Notes on a minibinder for a TfoX/Sxy family protein

The target was a TfoX/Sxy family protein from Demequina.

Target sequence: MSTSPETIAYLLEQLEPLEASAKPMFGEYCLYFDDKVVGFVCDDTMLFSPTTASDGLPEAEAYPGSKMYRVVDADLLEDSQRLRDLVTATAALRPARKPRAKRPAKS

Starting binder: SVEATLDGQDRMLERLLAPEFARYGPNSRVSREYRRKKRRVRRAKTARERRRAQKARMNFVRDTFPNVDEDALDVLEELLGLDDDQ

Modelled complex:
């Protein structure tokens, strides 16, 4: 399974003017806003990290074996205002990124 | 199924670790210890026991492979539900 760069470009256009970004991971993408993970794009499908902001959306694994995430269907993807609101609300409900100390180099 | 779920989780992690396993080789102490951690996850009898074994595997990976992308490891822990202690 994989997500095309074209799908990411379209998603980010739908989210304008939000300054969302995507980082490639595992052949898919992790979506960030306001320095928080807000979701993933897997198999060309946007999924929100689970928060109360996305209660009521269908649930699915983001990757086989992952916990359940909140699915953006085609109708929601085209509803850019609602999509932006969900990204913003999800980021607001997510905890700040955990700081990580640099791991020591092994000998 | 549980087996399919565990296979997917292993695939995500091992895709990230593939360059490290190529460096060490399959008979190295590092590779044998990784397989031991993997077996502990598979042998777990409860969800709590499995979660604990997965955390131990992730800690081993962080301690053993400092060049692996920390953002990717953090994302993987989230995907596996290992970060929901907080």
């Amino acid at each position: 399974m994989s997500t095309s760069p074209e799908t990411i470009a379209y998603l980010l256009e739908q989210l304008e003017p939000l300054e969302a970004s995507a980082k490639p991971m595992f052949g898919e993408y992790c979506l960030y806003f306001d320095d928080k993970v807000v979701g993933f794009v897997c198999d060309d499908t946007m999924l929100f990290s689970p928060t109360t902001a996305s209660d009521g959306l269908p649930e699915a694994e983001a990757y086989p074996g992952s916990k359940m995430y909140r699915v953006v269907d085609a109708d929601l993807l085209e509803d850019s205002q609602r999509l932006r609101d969900l990204v913003t609300a999800t980021a607001a409900l997510r905890p700040a990124r955990k700081p990580r100390a640099k791991r020591p180099a092994k000998s | 199924s549980v087996e399919a779920t565990l296979d997917g989780q292993d695939r995500m992690l091992e895709r990230l670790l593939a360059p490290e396993f190529a460096r060490y080789g399959p008979n190295s102490r590092v590779s044998r210890e990784y397989r031991r951690k993997k077996r502990r996850v598979r042998r777990a009898k409860t969800a709590r026991e499995r979660r604990r074994a997965q955390k131990a595997r992730m800690n081993f990976v962080r301690d053993t492979f400092p060049n692996v992308d920390e953002d990717a490891l953090d994302v993987l822990e989230e995907l596996l539900g290992l970060d929901d202690d907080q």

Every structure and every effect on binding here was computed, not measured.

Trial 1 paired R62K in the binder's helix 3 with E78R in helix 4. Predicted binding verdict: greatly worsened. Binder Arg62 had sat near the like-charged target Arg103, while Glu78 had hydrogen-bonded to target Ser49 and Tyr69 and formed a salt bridge with Arg94. The variant could not be placed reliably on the target. Turning an acid into a base beside target Arg94 was the likelier cause, though the swaps were not separated.

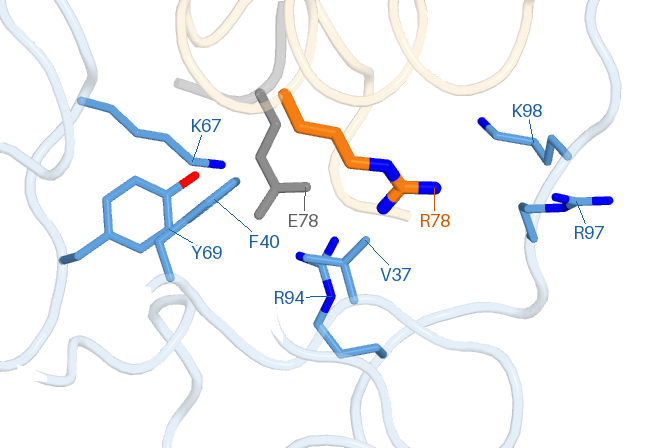
E78R near target Lys67, Tyr69 and Arg94, with the old side chain in gray, the new one in orange and target residues in blue. Here and below, any dashes link polar atoms that lie close in one sampled model; the text counts only contacts that most of the models share.

Trial 2 made A72S and E78P in helix 4. Carrying both, the binder was expected to attach less firmly than the start, which remained the running best. Binder Ser72 rested against target Phe26, which alanine had only grazed, but Pro78 kept none of the glutamate's contacts and the binder shifted. Proline removes the charge and tends to disrupt a helix, and either could have contributed.

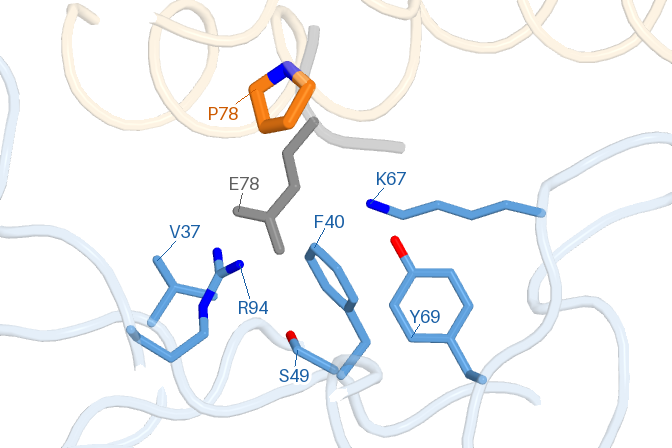
E78P, shown with target Ser49, Tyr69 and Arg94.

Trial 3, L80Y in helix 4, was annotated as a better binder by prediction. Binder Leu80 had scarcely reached target Gly65. Tyr80 lay against Gly65 and Ser66 and hydrogen-bonded to the backbone of Pro64, while binder Met12 and Ala72 gained contact with target Phe26. Glycine leaves a loop's backbone accessible, which plausibly suited a flat ring tipped with a hydroxyl. L80Y entered the running best.

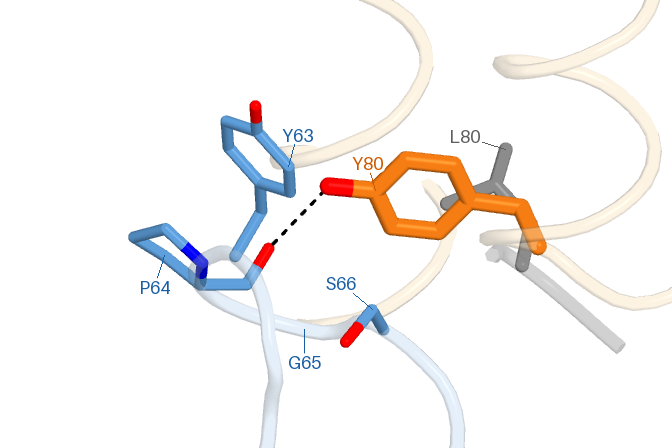
L80Y beside target Tyr63, Pro64, Gly65 and Ser66.

Trial 4 combined T5V in helix 1 with Y80F. The computed verdict was that binding worsened. Each swap removed a hydroxyl, and with it a hydrogen bond to the target backbone: binder Thr5 to Gly65, and binder Tyr80 to Pro64. Val5 still touched target Gly65, while Phe80 left Gly65 and Ser66 for Tyr63. This trial alone could not divide the cost, and neither swap was kept.

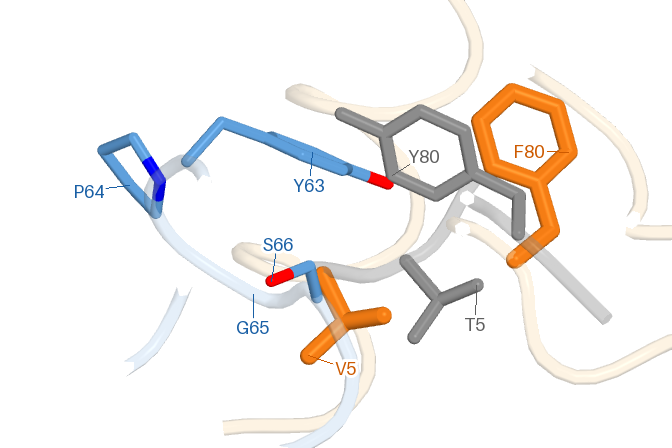
Y80F and T5V along the target loop from Tyr63 to Ser66.

Trial 5 introduced G8T in helix 1 and E70L in helix 4. With these, the binder was predicted to attach more firmly. Binder Thr8 settled against target Pro64, which glycine had only brushed. Leu70 lay against target Arg100, whereas Glu70 had no lasting partner in the running best. Some hydrogen bonds elsewhere were lost, so added packing may have outweighed them; arginine's long carbon stem offers leucine a nonpolar surface. Both swaps were carried forward and shared the credit.

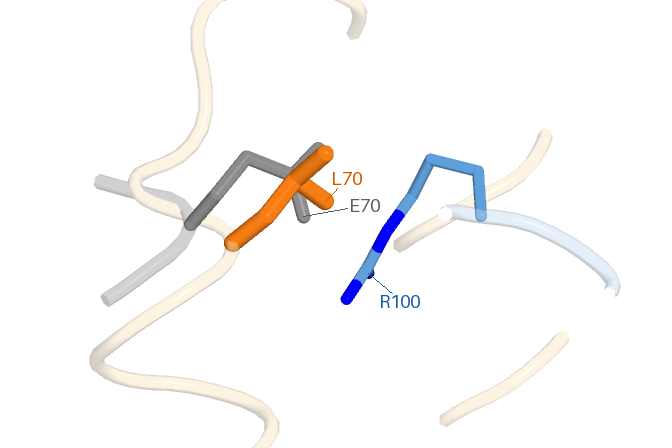
E70L, shown with target Arg100.

Trial 6, T5V alone, was noted as probably neutral for modelled binding and was not kept. Threonine and the similarly shaped valine both touched target Gly65. This pointed to Y80F as the costly part of trial 4, with one reservation: binder Thr5 had by now lost its hydrogen bond to Gly65, so it had less to give up.

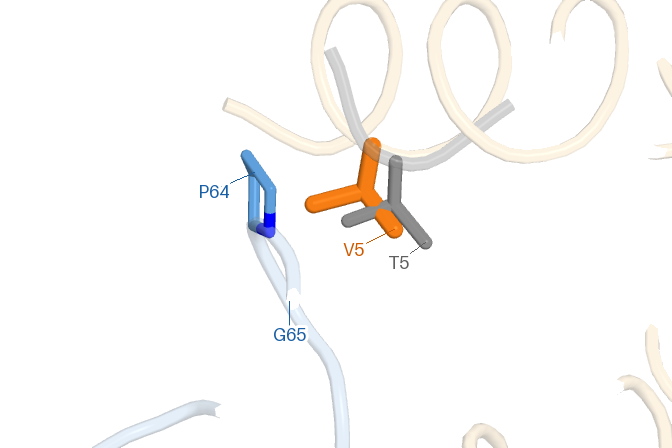
T5V beside target Pro64 and Gly65.

Trial 7 was L79P in helix 4. Predicted binding verdict: much worsened. Binder Leu79 had nestled among target Phe40, Tyr63, Ser66 and Tyr69, its backbone hydrogen-bonded to that of Lys67. Pro79 only skimmed Lys67, the binder moved, and its Tyr80 lost the bond to target Pro64. Proline apparently removed a hydrophobic anchor and disturbed the neighbouring position as well.

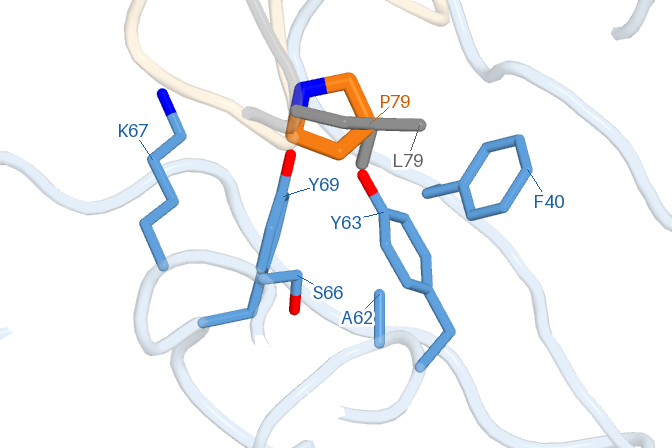
L79P among target Phe40, Tyr63, Lys67 and Tyr69.

Trial 8 made D85N in the binder's C-terminal tail. Carrying it, the binder was expected to attach about as firmly as before. Neither side chain had a stable target partner, which probably explained why removing the charge mattered little. The running best kept Asp85.

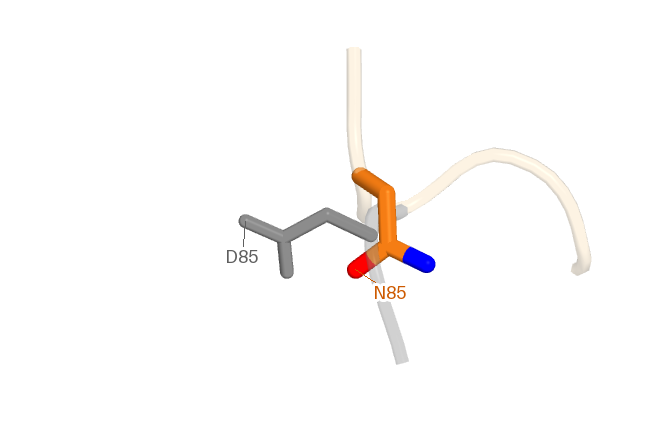
D85N, with the old binder laid onto the new pose and no target residue close enough to draw.

Trial 9, V75A in helix 4, was marked as roughly neutral for predicted binding. Binder Val75 had touched target Met25, Phe26 and Phe40, and alanine still reached Met25 and Phe40. Gains elsewhere, including a hydrogen bond from binder Glu78 to target Ser49, may have offset the lost packing. A smaller nonpolar side chain was tolerated, but valine stayed.

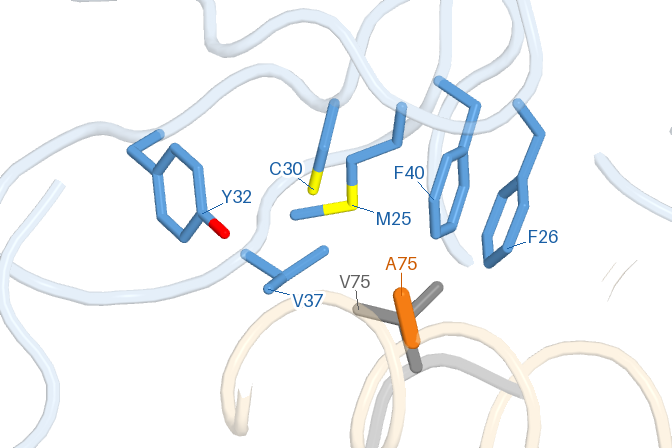
V75A facing target Met25, Phe26, Cys30 and Phe40.

Trial 10 was L79Y, and the verdict on modelled binding was that it worsened. Binder Tyr79 retained target Phe40, Tyr63 and Tyr69 and the backbone bond to Lys67, trading Ser66 for Ala62. Binder Val75 lost target Phe26, but other contacts appeared, so the contacts gave no clear explanation. A bulkier, more polar ring may simply have fitted this aromatic pocket less well than leucine.

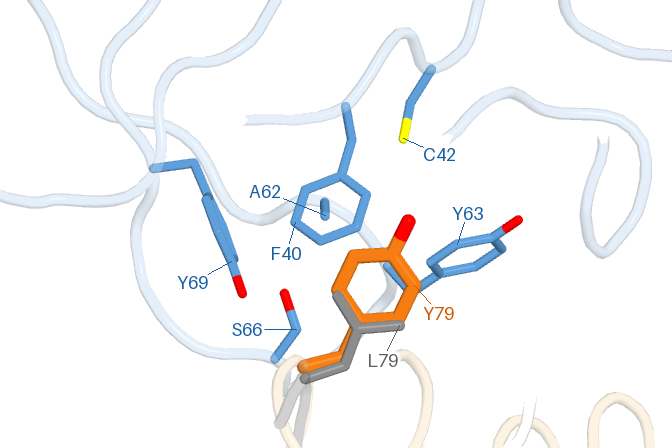
L79Y among target Phe40, Ala62, Tyr63 and Tyr69.

Trial 11 tested E78P alone. With this swap, the binder was predicted to attach far less firmly. Binder Glu78 had held a salt bridge to target Arg94, and with proline no trustworthy arrangement of the complex emerged. Proline was therefore damaging without the A72S of trial 2, although lost charge and a distorted helix could not be told apart as causes.

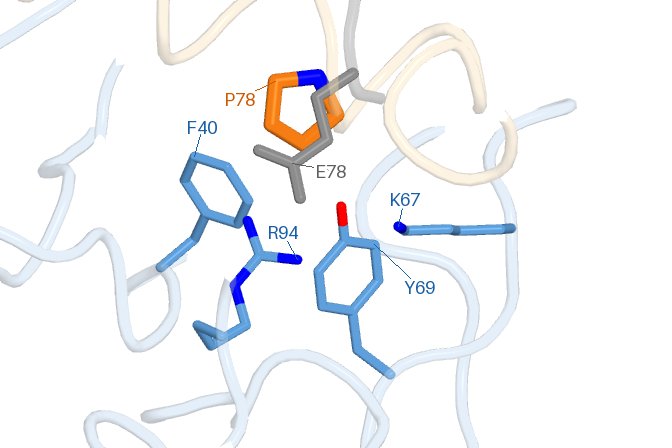
E78P near target Phe40, Lys67, Tyr69 and Arg94.

Trial 12, E78D, was annotated as a stronger predicted binder. Binder Asp78 kept the salt bridge to target Arg94, added one to Lys67, and hydrogen-bonded to Lys67 through its own backbone. Binder Val75 also reached target Cys30 and Leu79 reached Phe26, though binder Asp71 lost its salt bridge to target Lys23. The same charge on a shorter side chain seemed to sit better between the basic residues. E78D joined the running best.

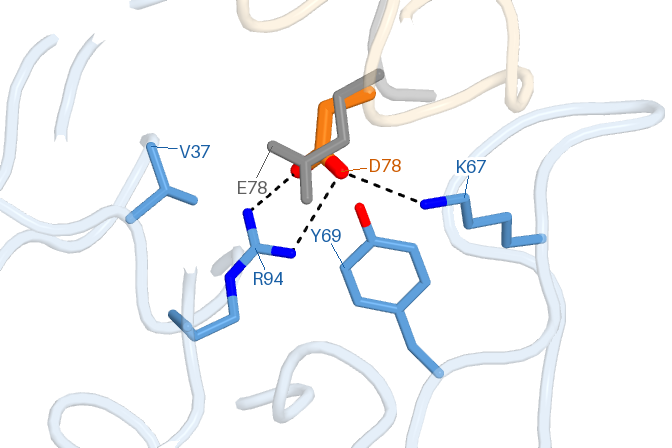
E78D, shown with target Val37, Lys67, Tyr69 and Arg94.

Trial 13 paired M12Y in helix 1 with V68F in the loop before helix 4. Computed binding verdict: greatly worsened. Binder Tyr12 touched target Phe26 and Tyr63 as methionine had, and position 68 had no persistent contact either way. However, binder Val75 and Leu79 came away from target Phe26, and Ala72 from Met25. A rigid ring at 12 may have crowded helix 4 off this patch, but an effect of Phe68 on the binder's loop could not be excluded.

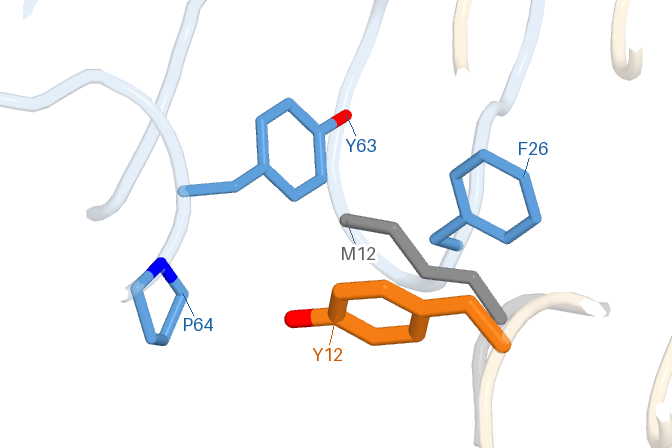
M12Y beside target Phe26, Tyr63 and Pro64.

Trial 14 made D69N in that same binder loop. Carrying it, the binder was expected to hold on with about equal firmness. Binder Asp69 had formed a salt bridge with target Lys23, and the uncharged asparagine found no regular partner. Binder Pro66 gained a backbone hydrogen bond to target Arg103. The salt bridge appeared dispensable or compensated, and the swap was not adopted.

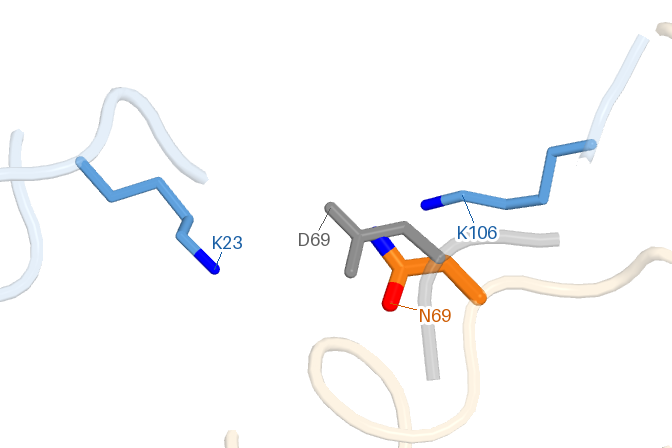
D69N near target Lys23 and Lys106.

Trial 15, Y80I, was noted as a far worse binder by prediction. Binder Ile80 only brushed target Tyr63, giving up the hydrogen bond to Pro64 and the packing against Gly65 and Ser66. Binder Val75 and Leu79 also lost target Phe26, and new hydrogen bonds from helix 1 did not make up the difference. A short, branched side chain presumably lacked both the reach and the polar tip for this loop.

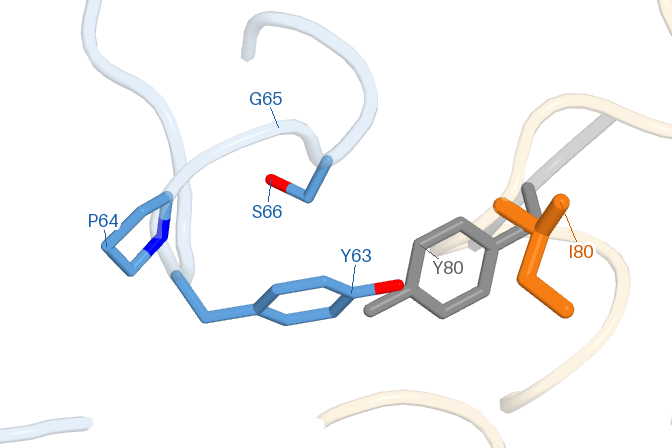
Y80I along the target loop from Tyr63 to Ser66.

Trial 16 was V61I in helix 3. Predicted binding verdict: steady. Neither residue engaged the target consistently, although binder Ala72 picked up a contact with target Phe26. One extra carbon away from the interface seemed to matter little, and the running best retained Val61.

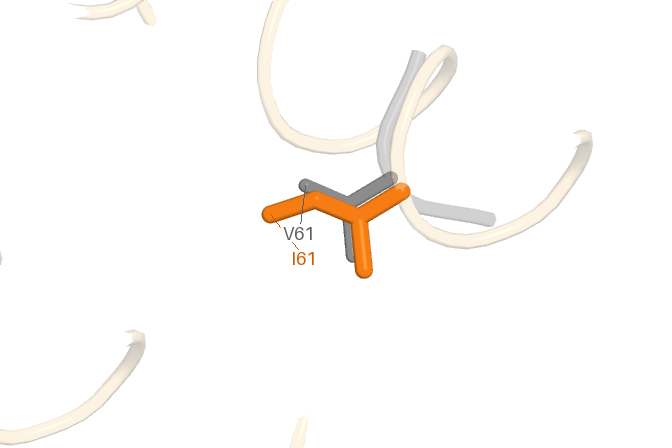
V61I, with no target residue near enough to be drawn.

Trial 17 made Y80Q. With it, the binder was modelled as attaching much less firmly. Binder Gln80 hardly met target Tyr63 and reproduced none of tyrosine's contacts with Pro64, Gly65 and Ser66. Binder Val75 and Leu79 again lost target Phe26. Since glutamine can donate hydrogen bonds, polarity alone looked insufficient; tyrosine's ring probably both packed against the loop and held the donor in place.

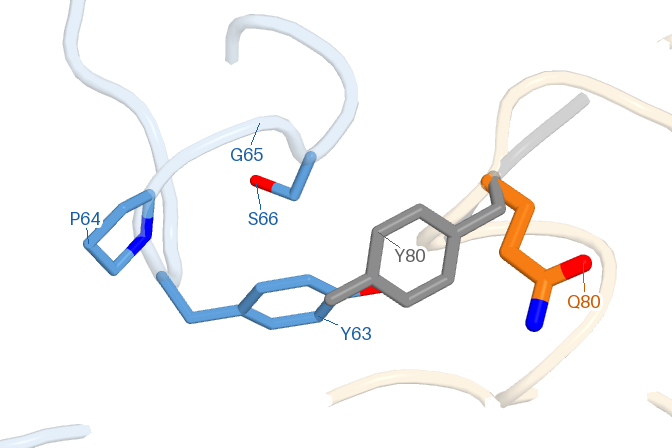
Y80Q beside target Tyr63, Pro64, Gly65 and Ser66.

Trial 18, E77D in helix 4, was marked as a weaker predicted binder. Neither acid had a steady target partner, and binder Asp71 even regained its salt bridge to target Lys23, so the contacts did not explain the result. Aspartate's lower preference for helices was one possibility, a cost that new contacts could have repaid at position 78 but not here.

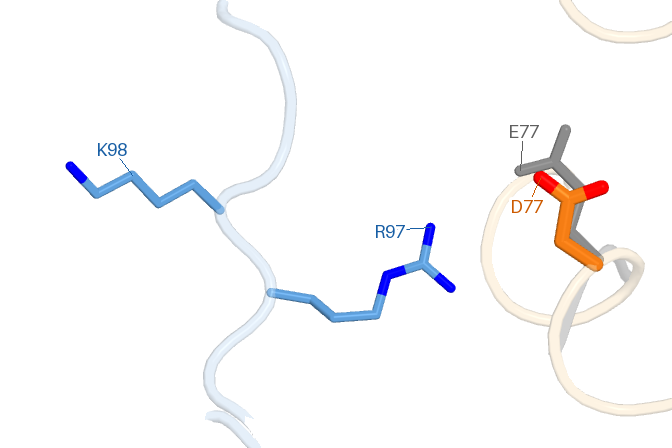
E77D, shown with target Arg97 and Lys98.

Trial 19 combined L16V in helix 1 with L79W. The computed verdict was that binding worsened sharply. Binder Val16 still touched target Phe26. Trp79 kept leucine's partners and extended to target Glu28 and Ala62, but binder Asp78 lost its backbone bond to target Lys67, and Ala72 left Met25. The large ring may have displaced its neighbours, consistent with the result for tyrosine, though L16V could have contributed.

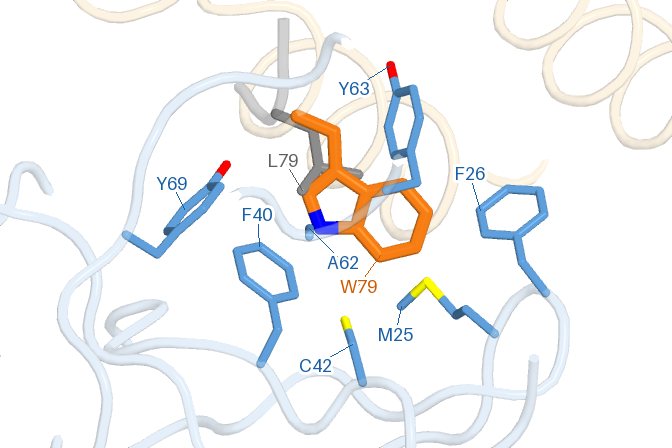
L79W among target Phe26, Phe40, Ala62, Tyr63 and Tyr69.

The overall best was the design from trial 12, carrying G8T, E70L, E78D and L80Y. It was predicted to bind far better than the start, and its interface was modelled with confidence.

Final binder: SVEATLDTQDRMLERLLAPEFARYGPNSRVSREYRRKKRRVRRAKTARERRRAQKARMNFVRDTFPNVDLDALDVLEDLYGLDDDQ

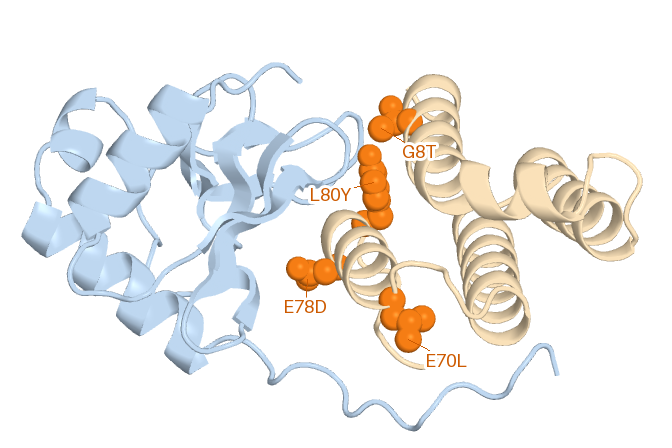
The whole final complex, with the target in pale blue, the binder in pale orange and side chains that differ from the start as orange spheres.

The predictions favored a binder anchored by the end of helix 4. Position 78 did best with a short acid, aspartate, between target Lys67 and Arg94. Position 79 did best with leucine, in the pocket of target Phe26, Phe40, Tyr63 and Tyr69. Position 80 called for tyrosine, which lay along target Gly65 and Ser66 and hydrogen-bonded to the Pro64 backbone.

Around that anchor, nonpolar side chains at binder positions 12, 16, 72, 75 and 76 covered the patch around target Met25 and Phe26, with alanine tolerated at 75. Binder Thr8 and Leu70 were favored as a pair, ending up against target Tyr63 and against Arg100 and Arg103, respectively. Binder Asp71 and Asp74 paired with target Arg97 and Arg100 but were never varied, while conservative swaps at binder positions 5, 61, 69 and 85 made little difference.

The predictions argued against proline at binder position 78 or 79, tyrosine at 79, isoleucine or glutamine at 80, and aspartate at 77. From paired swaps, and so less certainly, they also disfavored arginine at 78, tryptophan at 79, phenylalanine at 80, and aromatic rings at 12 and 68 together. Touching more of the target was not enough: the favored side chains matched their sites in size, charge and hydrogen bonding.